# Substitutions in an antibody Fv against a winged helix-turn-helix regulator

The target is a winged helix-turn-helix transcriptional regulator from Deferribacterales.

Target sequence: MNIYDIYAEKLKVLGHPIRLQLVHGLSKKECNVTKISEMMSIPQAIISRHLSLLKNAGIVEGERDKNVICYKVIDEKIRKIVDILMEEEE

Starting Fv, numbered sequentially along each chain: VH: QVQLVQSGAEVKKPGASVKVSCKAFGYTFTSSMIHWVRQAPGQGLEWVGWINADKGYTNYAQKFQGRVTMTRDTSISTAYMELSRLRSDDTAVYYCARSHLGTWFLDIWGQGTMVTVSS VL: DIQMTQSPSSVSASVGDRVTIACRASESIGNFLNWYQQRPGKAPQLLIYAADSLQSGVPSRFSGSGSGTDFTLTINSLQPEDFATYYCQQYENLPATFGGGTKLEIK

This is the structural model for those sequences.
């Protein structure tokens, strides 16, 4: 498997409005699914499904803290891509 | 230029209402939350509430529940805060501030609107 | 509501000094804490989010630390433009309360 195969798959998984928004928020350390669900106005079950897709693609990782899984972005290149997309013109 | 521009200063009598506007420029308004924060003269910052600019959902600090109404008009990228039954201790500068829908920090602030309540 | 207590309420310092400002929450807020700077007559500006993450464009002489209930903002090698009032804000629970502020003055 070459680097083009690896990042083509990650970009394909990132290519969804909810998953883009999730990666953006997680890159700013908004890791609590309950808080994310409230802020995005999206049911927790839907958020959890999208987080699983991102985890399986190696973009995010979950860390258990008691009864709560807190997620973070672990692919630094994907984080940089999302940062570029979210940049605003001056 | 990403910015929030607020309506001008208001002078009101006790018992009146005030409606402050906050217009967004340079970004997609519906990708944000608009928070309202006030500051009495010489005092600290006090969070009033937020509105989801996309869906219109609101959350108000309990202190203001029943007196504040936050709305928005997506066609002109503008948020509003209306405060009713004004009293002298509502005299403050009222700021609007933006967070992204996926974040919880206020990265862009309006210039502030002075609301003075006096008899 | 979660109360945020800042200390000191004011501090006098000289250009080049190192200053530390404290913020204490009435209950644990994890790392859900922001720091803002407000110059006289201006709107606040974001410095630090998530307790220790530097906002884009903020000089590296600013740093944040802490978790749970005790947080600090540190300014290394003060510059003339750093004389302002600093506010912490928790966002663990609504209402997203602010600390009372710390005024940093030129000695």
């Amino acid at each position: 498997m070459n680097i083009y195969d690896i990042y083509a798959e990650k970009l394909k998984v990132l290519g969804h409005p909810i998953r883009l928004q999730l990666v953006h928020g997680l890159s700013k350390k908004e890791c609590n699914v309950t808080k994310i669900s409230e802020m995005m106005s999206i049911p927790q079950a839907i958020i959890s499904r999208h987080l699983s897709l991102l985890k399986n693609a190696g973009i995010v990782e979950g860390e258990r803290d008691k009864n709560v899984i807190c997620y973070k972005v672990i692919d630094e290149k994907i984080r940089k891509i999302v940062d570029i997309l979210m940049e605003e013109e001056e | 230029q990403v910015q929030l521009v607020q309506s001008g200063a208001e002078v009101k009598k006790p018992g009146a209402s005030v409606k402050v506007s906050c217009k967004a420029f340079g970004y997609t308004f519906t990708s944000s939350m608009i928070h309202w924060v006030r500051q009495a003269p010489g005092q600290g910052l006090e969070w009033v509430g937020w509105i989801n600019a996309d869906k219109g959902y609101t959350n108000y600090a309990q202190k203001f529940q029943g007196r504040v109404t936050m709305t928005r008009d997506t066609s002109i990228s503008t948020a509003y805060m209306e405060l009713s039954r004004l009293r002298s201790d509502d005299t403050a500068v009222y700021y609007c501030a933006r967070s992204h829908l996926g974040t919880w920090f206020l990265d862009i602030w309006g210039q502030g609107t002075m609301v003075t309540v006096s008899s | 509501d979660i109360q945020m207590t800042q200390s000191p309420s004011s501090v006098s310092a000289s250009v080049g000094d190192r200053v530390t400002i404290a913020c204490r929450a009435s209950e644990s807020i994890g790392n859900f804490l922001n720091w803002y700077q407000q110059r006289p007559g201006k709107a606040p500006q974001l410095l630090i989010y998530a307790a220790d993450s530097l906002q884009s464009g903020v000089p590296s002489r600013f740093s944040g630390s802490g978790s749970g209930t005790d947080f600090t903002l540190t300014i290394n090698s003060l510059q003339p433009e750093d004389f302002a009032t600093y506010y912490c804000q928790q966002y663990e629970n609504l209402p997203a309360t602010f600390g009372g502020g710390t005024k940093l003055e030129i000695k």

Every binding outcome here is computed from predicted structures, and nothing is measured.

## CDR-H2, CDR-L2 and their neighbours

Problem 1. True or false: heavy Y57V+L101E would boost affinity. Heavy Y57, in CDR-H2, rests against target S41, while heavy L101, in CDR-H3, grazes target Q21 and M39.

Solution. False; predicted affinity goes down, and the starting design remains the baseline. No reliable pose emerges. Placing a charge near methionine may be costly, but neither substitution is tested alone.

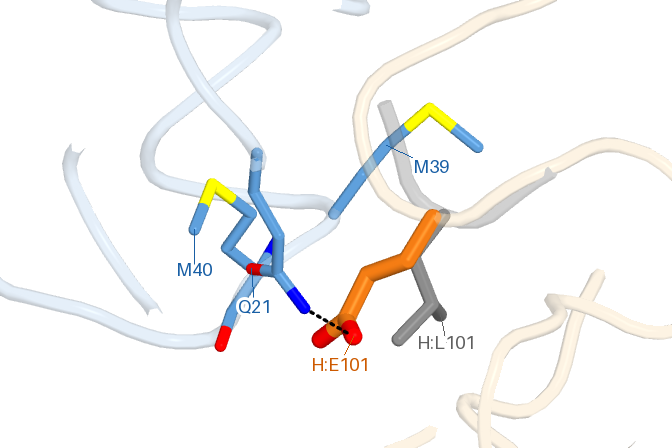
Heavy L101E with target Q21, M39 and M40 (old side chain gray, new one orange, target residues blue). Only one of the repeated predictions is pictured each time, with dashes for its possible hydrogen bonds; the description keeps to bonds found in a majority of the models.

Problem 2. Suppose light A50E were introduced in CDR-L2, where the alanine touches target K29. What would happen to binding?

Solution. It is predicted to weaken, so alanine stays. Glutamate could in principle pair with lysine, but the modelled complex is too uncertain to explain the loss.

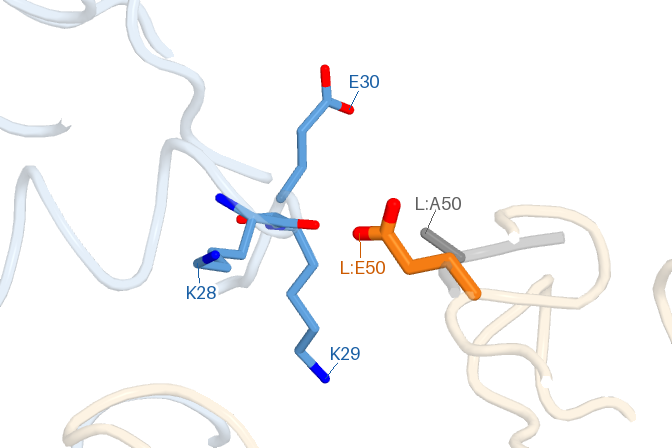
Light A50E with target K28, K29 and E30.

Problem 3. Characterise the effect of heavy W50L + light S53Y. Heavy W50, in CDR-H2, brushes target E38, and light S53, in CDR-L2, hydrogen-bonds to target K29.

Solution. Unfavourable: predicted binding suffers, and both are dropped. The Fv has no dependable placement. Losing the serine's bond may contribute, as may removing the large tryptophan.

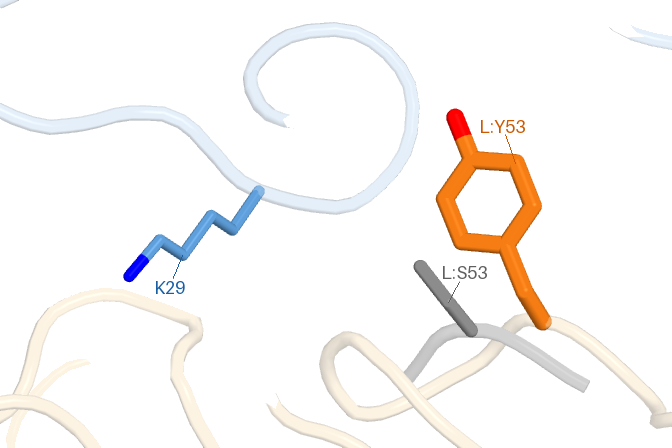
Light S53Y with target K29.

Problem 4. After light Y49N, which replaces a framework tyrosine lying against target K28, how well does the Fv bind?

Solution. About as well as before, by prediction, so the baseline keeps tyrosine. Asparagine hydrogen-bonds to the target K28 backbone, and heavy W50 gains contact with target M39, perhaps offsetting the lost ring.

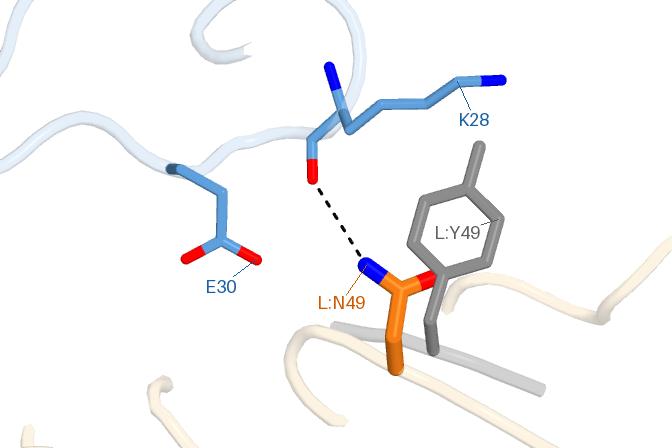
Light Y49N with target K28 and E30.

Problem 5. Would heavy Y27R+R98T tighten or loosen the grip? Heavy Y27, in CDR-H1, skims target E88, with which heavy R98, in CDR-H3, forms a salt bridge.

Solution. Loosen it, the prediction says, and the baseline stands. No trustworthy pose results. Removing the salt bridge is a plausible cause, though this trial cannot separate the substitutions.

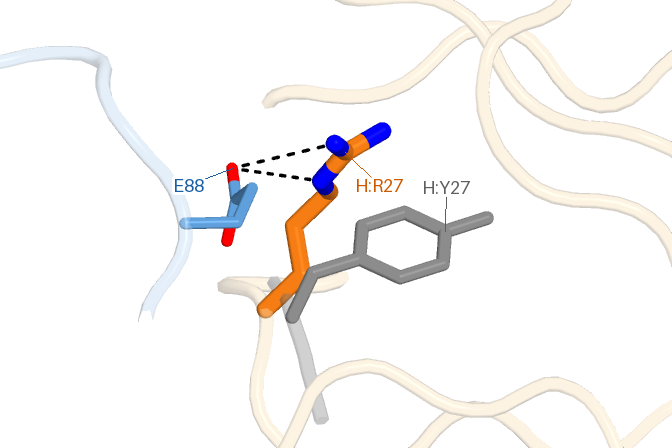
Heavy Y27R with target E88.

## CDR-L1 and CDR-H3

Problem 6. True or false: light N31I would boost affinity. This CDR-L1 asparagine only just reaches target K29.

Solution. True, predicted affinity goes up, and light N31I enters the baseline. Isoleucine sits against target K29, probably using the hydrocarbon stretch that lysine carries below its charged tip.

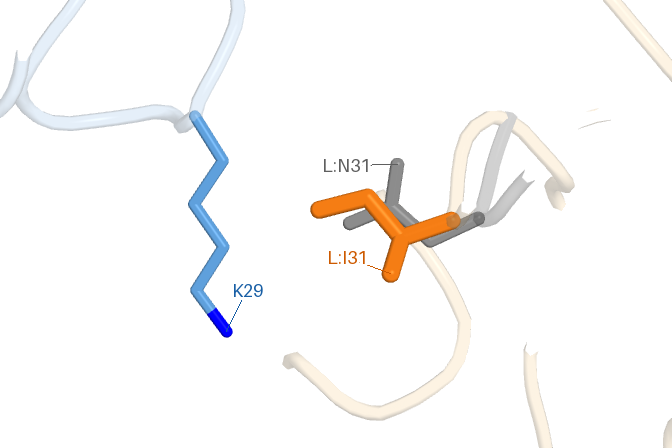
Light N31I with target K29.

Problem 7. Suppose heavy H100Q were introduced in CDR-H3, where the histidine leans on target H24. What would happen to binding?

Solution. Little change is predicted, and histidine stays. Glutamine makes the same contact, suggesting that a ring is not essential here.

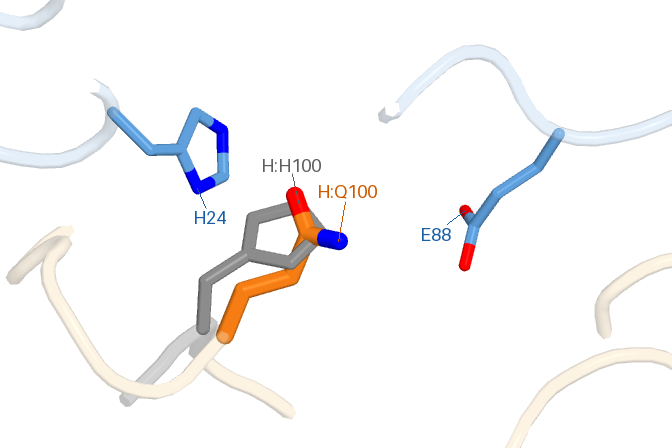
Heavy H100Q with target H24 and E88.

Problem 8. Characterise the effect of heavy F105Q, which replaces a CDR-H3 phenylalanine touching target K28.

Solution. Strongly favourable: predicted binding improves greatly, and heavy F105Q joins the baseline. Glutamine keeps the contact. Elsewhere, heavy K55 gains a hydrogen bond to the target S41 backbone, while light Y91 loses its backbone bond to target K35. A polar amide may suit the charged surroundings of target K28 and E30 better than a hydrophobic ring.

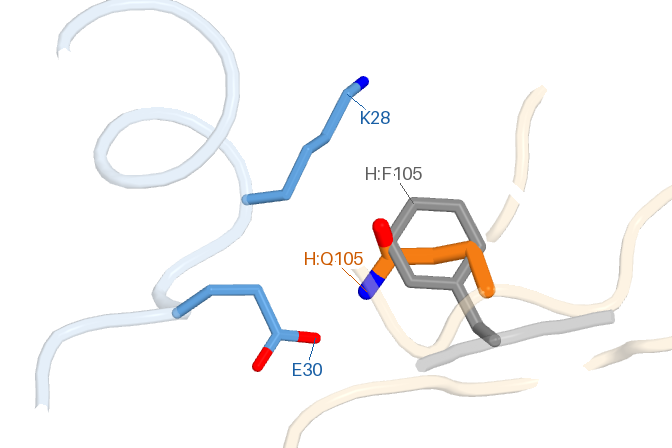
Heavy F105Q with target K28 and E30.

Problem 9. After heavy R98Y, at the arginine paired with target E88, how well does the Fv bind?

Solution. Less well than before, by prediction, so arginine stays. Tyrosine touches target E88 and hydrogen-bonds to it, but a neutral partner apparently cannot replace the attraction between opposite charges.

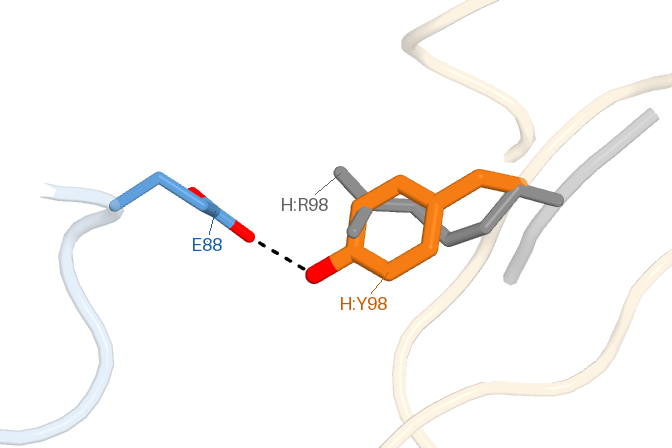
Heavy R98Y with target E88.

## Around target H24, K29 and E30

Problem 10. Would light S53R tighten or loosen the grip? The serine hydrogen-bonds to target K29.

Solution. It is predicted to loosen it sharply, and the baseline holds. Arginine lies against target K29, bringing two positive charges together, and repulsion is the likely cause. Light Y91 regains its backbone bond to target K35 without rescuing the design.

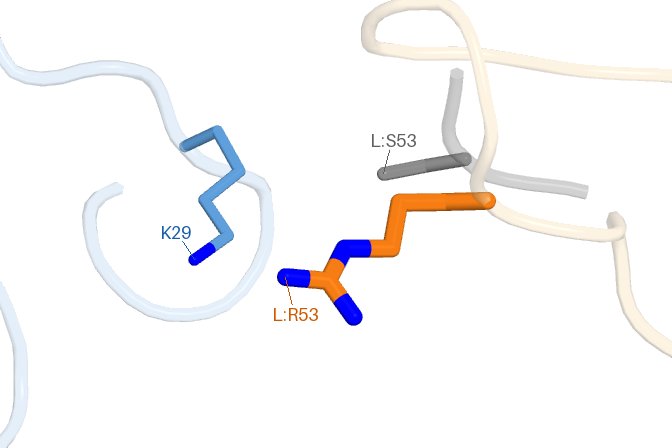
Light S53R with target K29.

Problem 11. True or false: heavy T103D would boost affinity. This CDR-H3 threonine rests on target E30.

Solution. False; predicted affinity falls steeply, and threonine stays. Aspartate still touches target E30, so the two acids probably repel. The light Y91 bond to target K35 returns, while heavy K55 loses its bond to target S41.

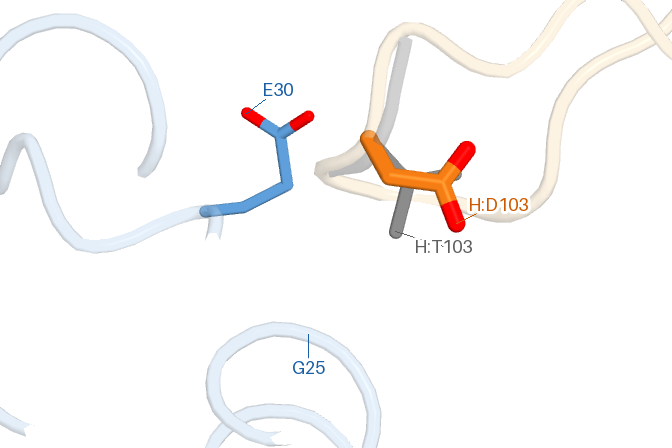
Heavy T103D with target G25 and E30.

Problem 12. Suppose heavy H100N + light S53V were introduced. The histidine touches target H24, and the serine hydrogen-bonds to target K29. What would happen to binding?

Solution. It is expected to weaken greatly, so neither is kept. Both new residues touch the same partners, but valine's side chain cannot hydrogen-bond. The bonds from heavy K55 to target S41 and from the heavy W104 backbone to target E30 also disappear. These losses may explain the result, though neither substitution can be singled out.

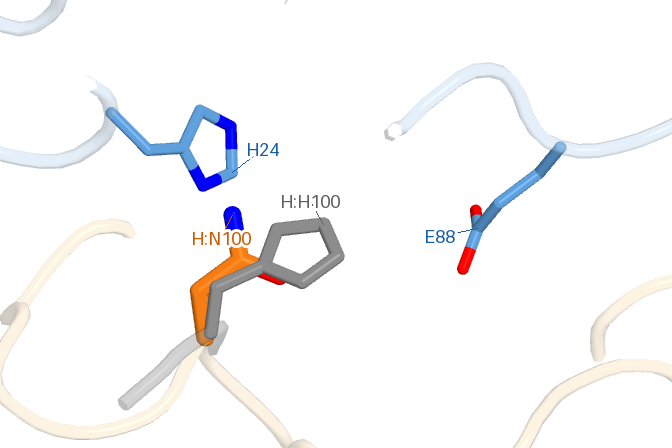
Heavy H100N with target H24 and E88.

## Around target M39, M40 and neighbouring sites

Problem 13. Characterise the effect of heavy M33L, at a CDR-H1 methionine that meets target M39.

Solution. Neutral: predicted binding is essentially unaltered, and the baseline keeps methionine. Leucine preserves the contact, and heavy T103 now touches target K28. A hydrophobic side chain of similar size seems to serve equally well.

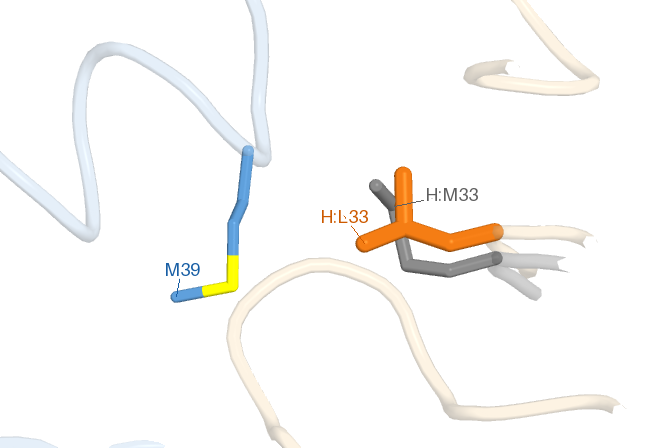
Heavy M33L with target M39.

Problem 14. After heavy Y57K + light F32H, how well does the Fv bind? Heavy Y57 lies against target S41, and light F32, in CDR-L1, grazes target K29, C31 and K35.

Solution. Better than before, by prediction, and both enter the baseline. Lysine still touches target S41, histidine brushes target K29 and C31, and heavy K55 loses its hydrogen bond to target S41. These contacts do not explain the gain, and the credit belongs to the pair.

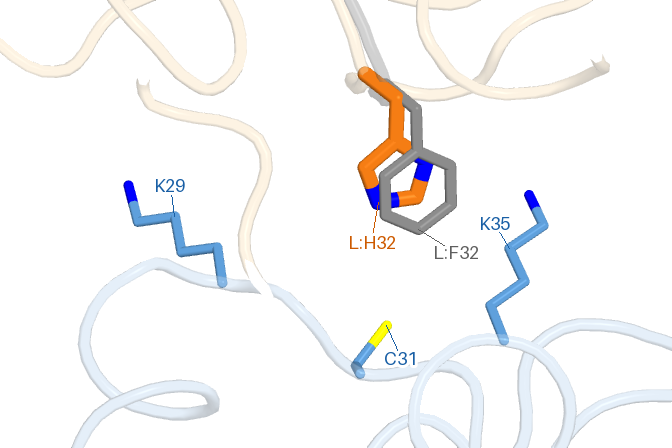
Light F32H with target K29, C31 and K35.

Problem 15. Would heavy G102I tighten or loosen the grip? This CDR-H3 glycine makes only faint contact with target E30, M39 and M40.

Solution. Loosen it, in the model, so glycine stays. Isoleucine reaches target L22, G25, I36 and M40. However, heavy T103 trades target E30 for K28, and heavy W104 loses its backbone bond to target E30. The added bulk seems to shift the loop, costing more than the hydrophobic contact returns.

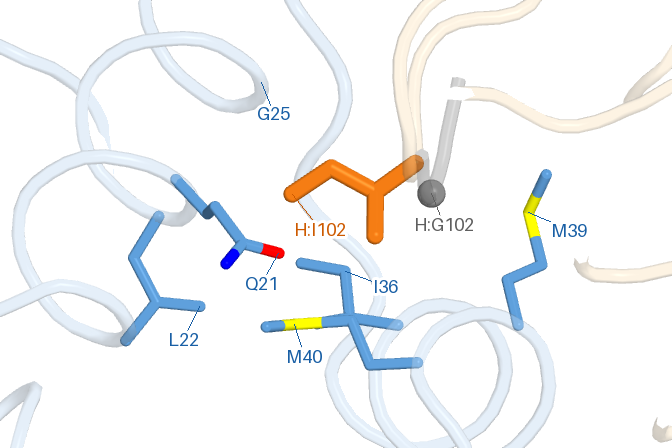
Heavy G102I with target Q21, L22, G25, I36, M39 and M40.

Problem 16. True or false: heavy G102L, at the same lightly engaged glycine, would boost affinity.

Solution. False; predicted affinity drops sharply, and glycine again stays. Leucine meets target Q21, L22, I36 and M40, while heavy T103 and W104 lose the same contacts with target E30. The repeated pattern suggests that the loop needs glycine's small size or backbone freedom.

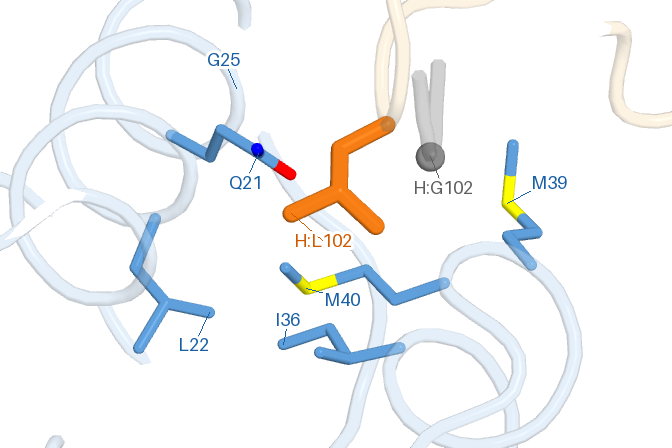
Heavy G102L with target Q21, L22, G25, I36, M39 and M40.

Problem 17. Suppose heavy Q105G were introduced where the glutamine rests on target K28. What would happen to binding?

Solution. It is predicted to weaken, and glutamine stays. Glycine holds no consistent target contact, although heavy T103 picks up target K28. Glutamine therefore seems to contribute something of its own, beyond the absence of phenylalanine.

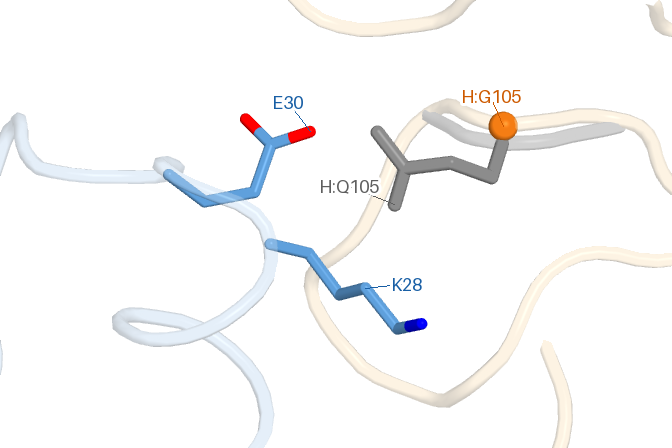
Heavy Q105G with target K28 and E30.

Problem 18. Characterise the effect of heavy M33Y, at the methionine touching target M39.

Solution. Strongly unfavourable: predicted binding suffers greatly, and the baseline is unchanged. Tyrosine keeps that contact and hydrogen-bonds to the backbones of target M39 and M40. Heavy L101 and T103 gain contact with target Q21 and K28 respectively, but heavy K55 and K57 both leave target S41. The larger ring may push CDR-H2 away from the target in a way that leucine does not.

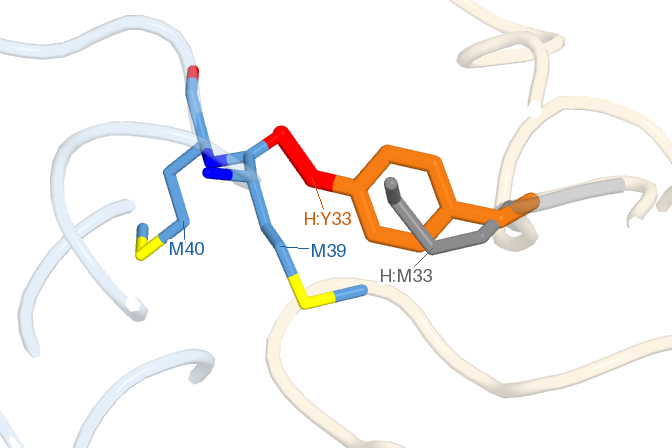
Heavy M33Y with target M39 and M40.

## The whole interface

The best design carries heavy Y57K+F105Q and light N31I+F32H. Its interface is modelled with confidence, and it is predicted to bind far better than the start.

Final Fv: VH: QVQLVQSGAEVKKPGASVKVSCKAFGYTFTSSMIHWVRQAPGQGLEWVGWINADKGKTNYAQKFQGRVTMTRDTSISTAYMELSRLRSDDTAVYYCARSHLGTWQLDIWGQGTMVTVSS VL: DIQMTQSPSSVSASVGDRVTIACRASESIGIHLNWYQQRPGKAPQLLIYAADSLQSGVPSRFSGSGSGTDFTLTINSLQPEDFATYYCQQYENLPATFGGGTKLEIK

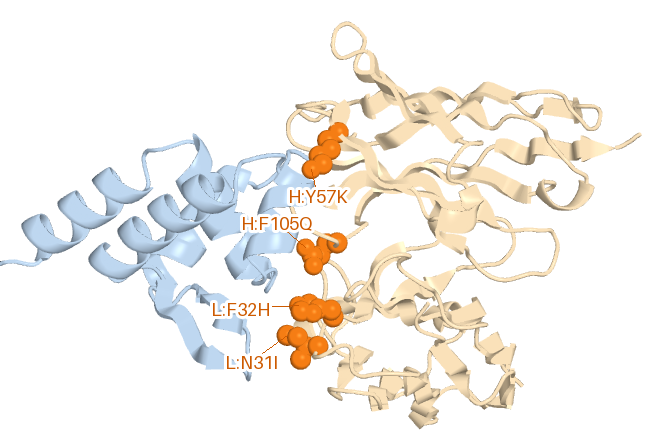
The final complex, with the target pale blue, the binder pale orange and the side chains that differ from the start as orange spheres.

Around target K29, the predictions favour mixed chemistry: a salt bridge from light D52, a hydrogen bond from light S53, and nonpolar contact from light I31 and the small A50. Light E92 pairs with target K35, although neither it nor light D52 is varied here.

In CDR-H3, they favour a positive heavy R98 against target E88, glycine at heavy 102, an uncharged heavy T103 beside target E30, and a polar heavy Q105 against target K28. Heavy 100 accepts histidine or glutamine. The heavy W104 backbone bond to target E30 appears worth preserving. Nearby, they favour a medium-sized hydrophobic residue at heavy 33 against target M39, with CDR-H2 staying in touch with target S41. Heavy K57 and light H32 are supported only as a pair.

The predictions disfavour like charges beside target K29 or E30, glutamate at light 50, and extra bulk at heavy 33 or 102, where new contacts come at the expense of existing ones.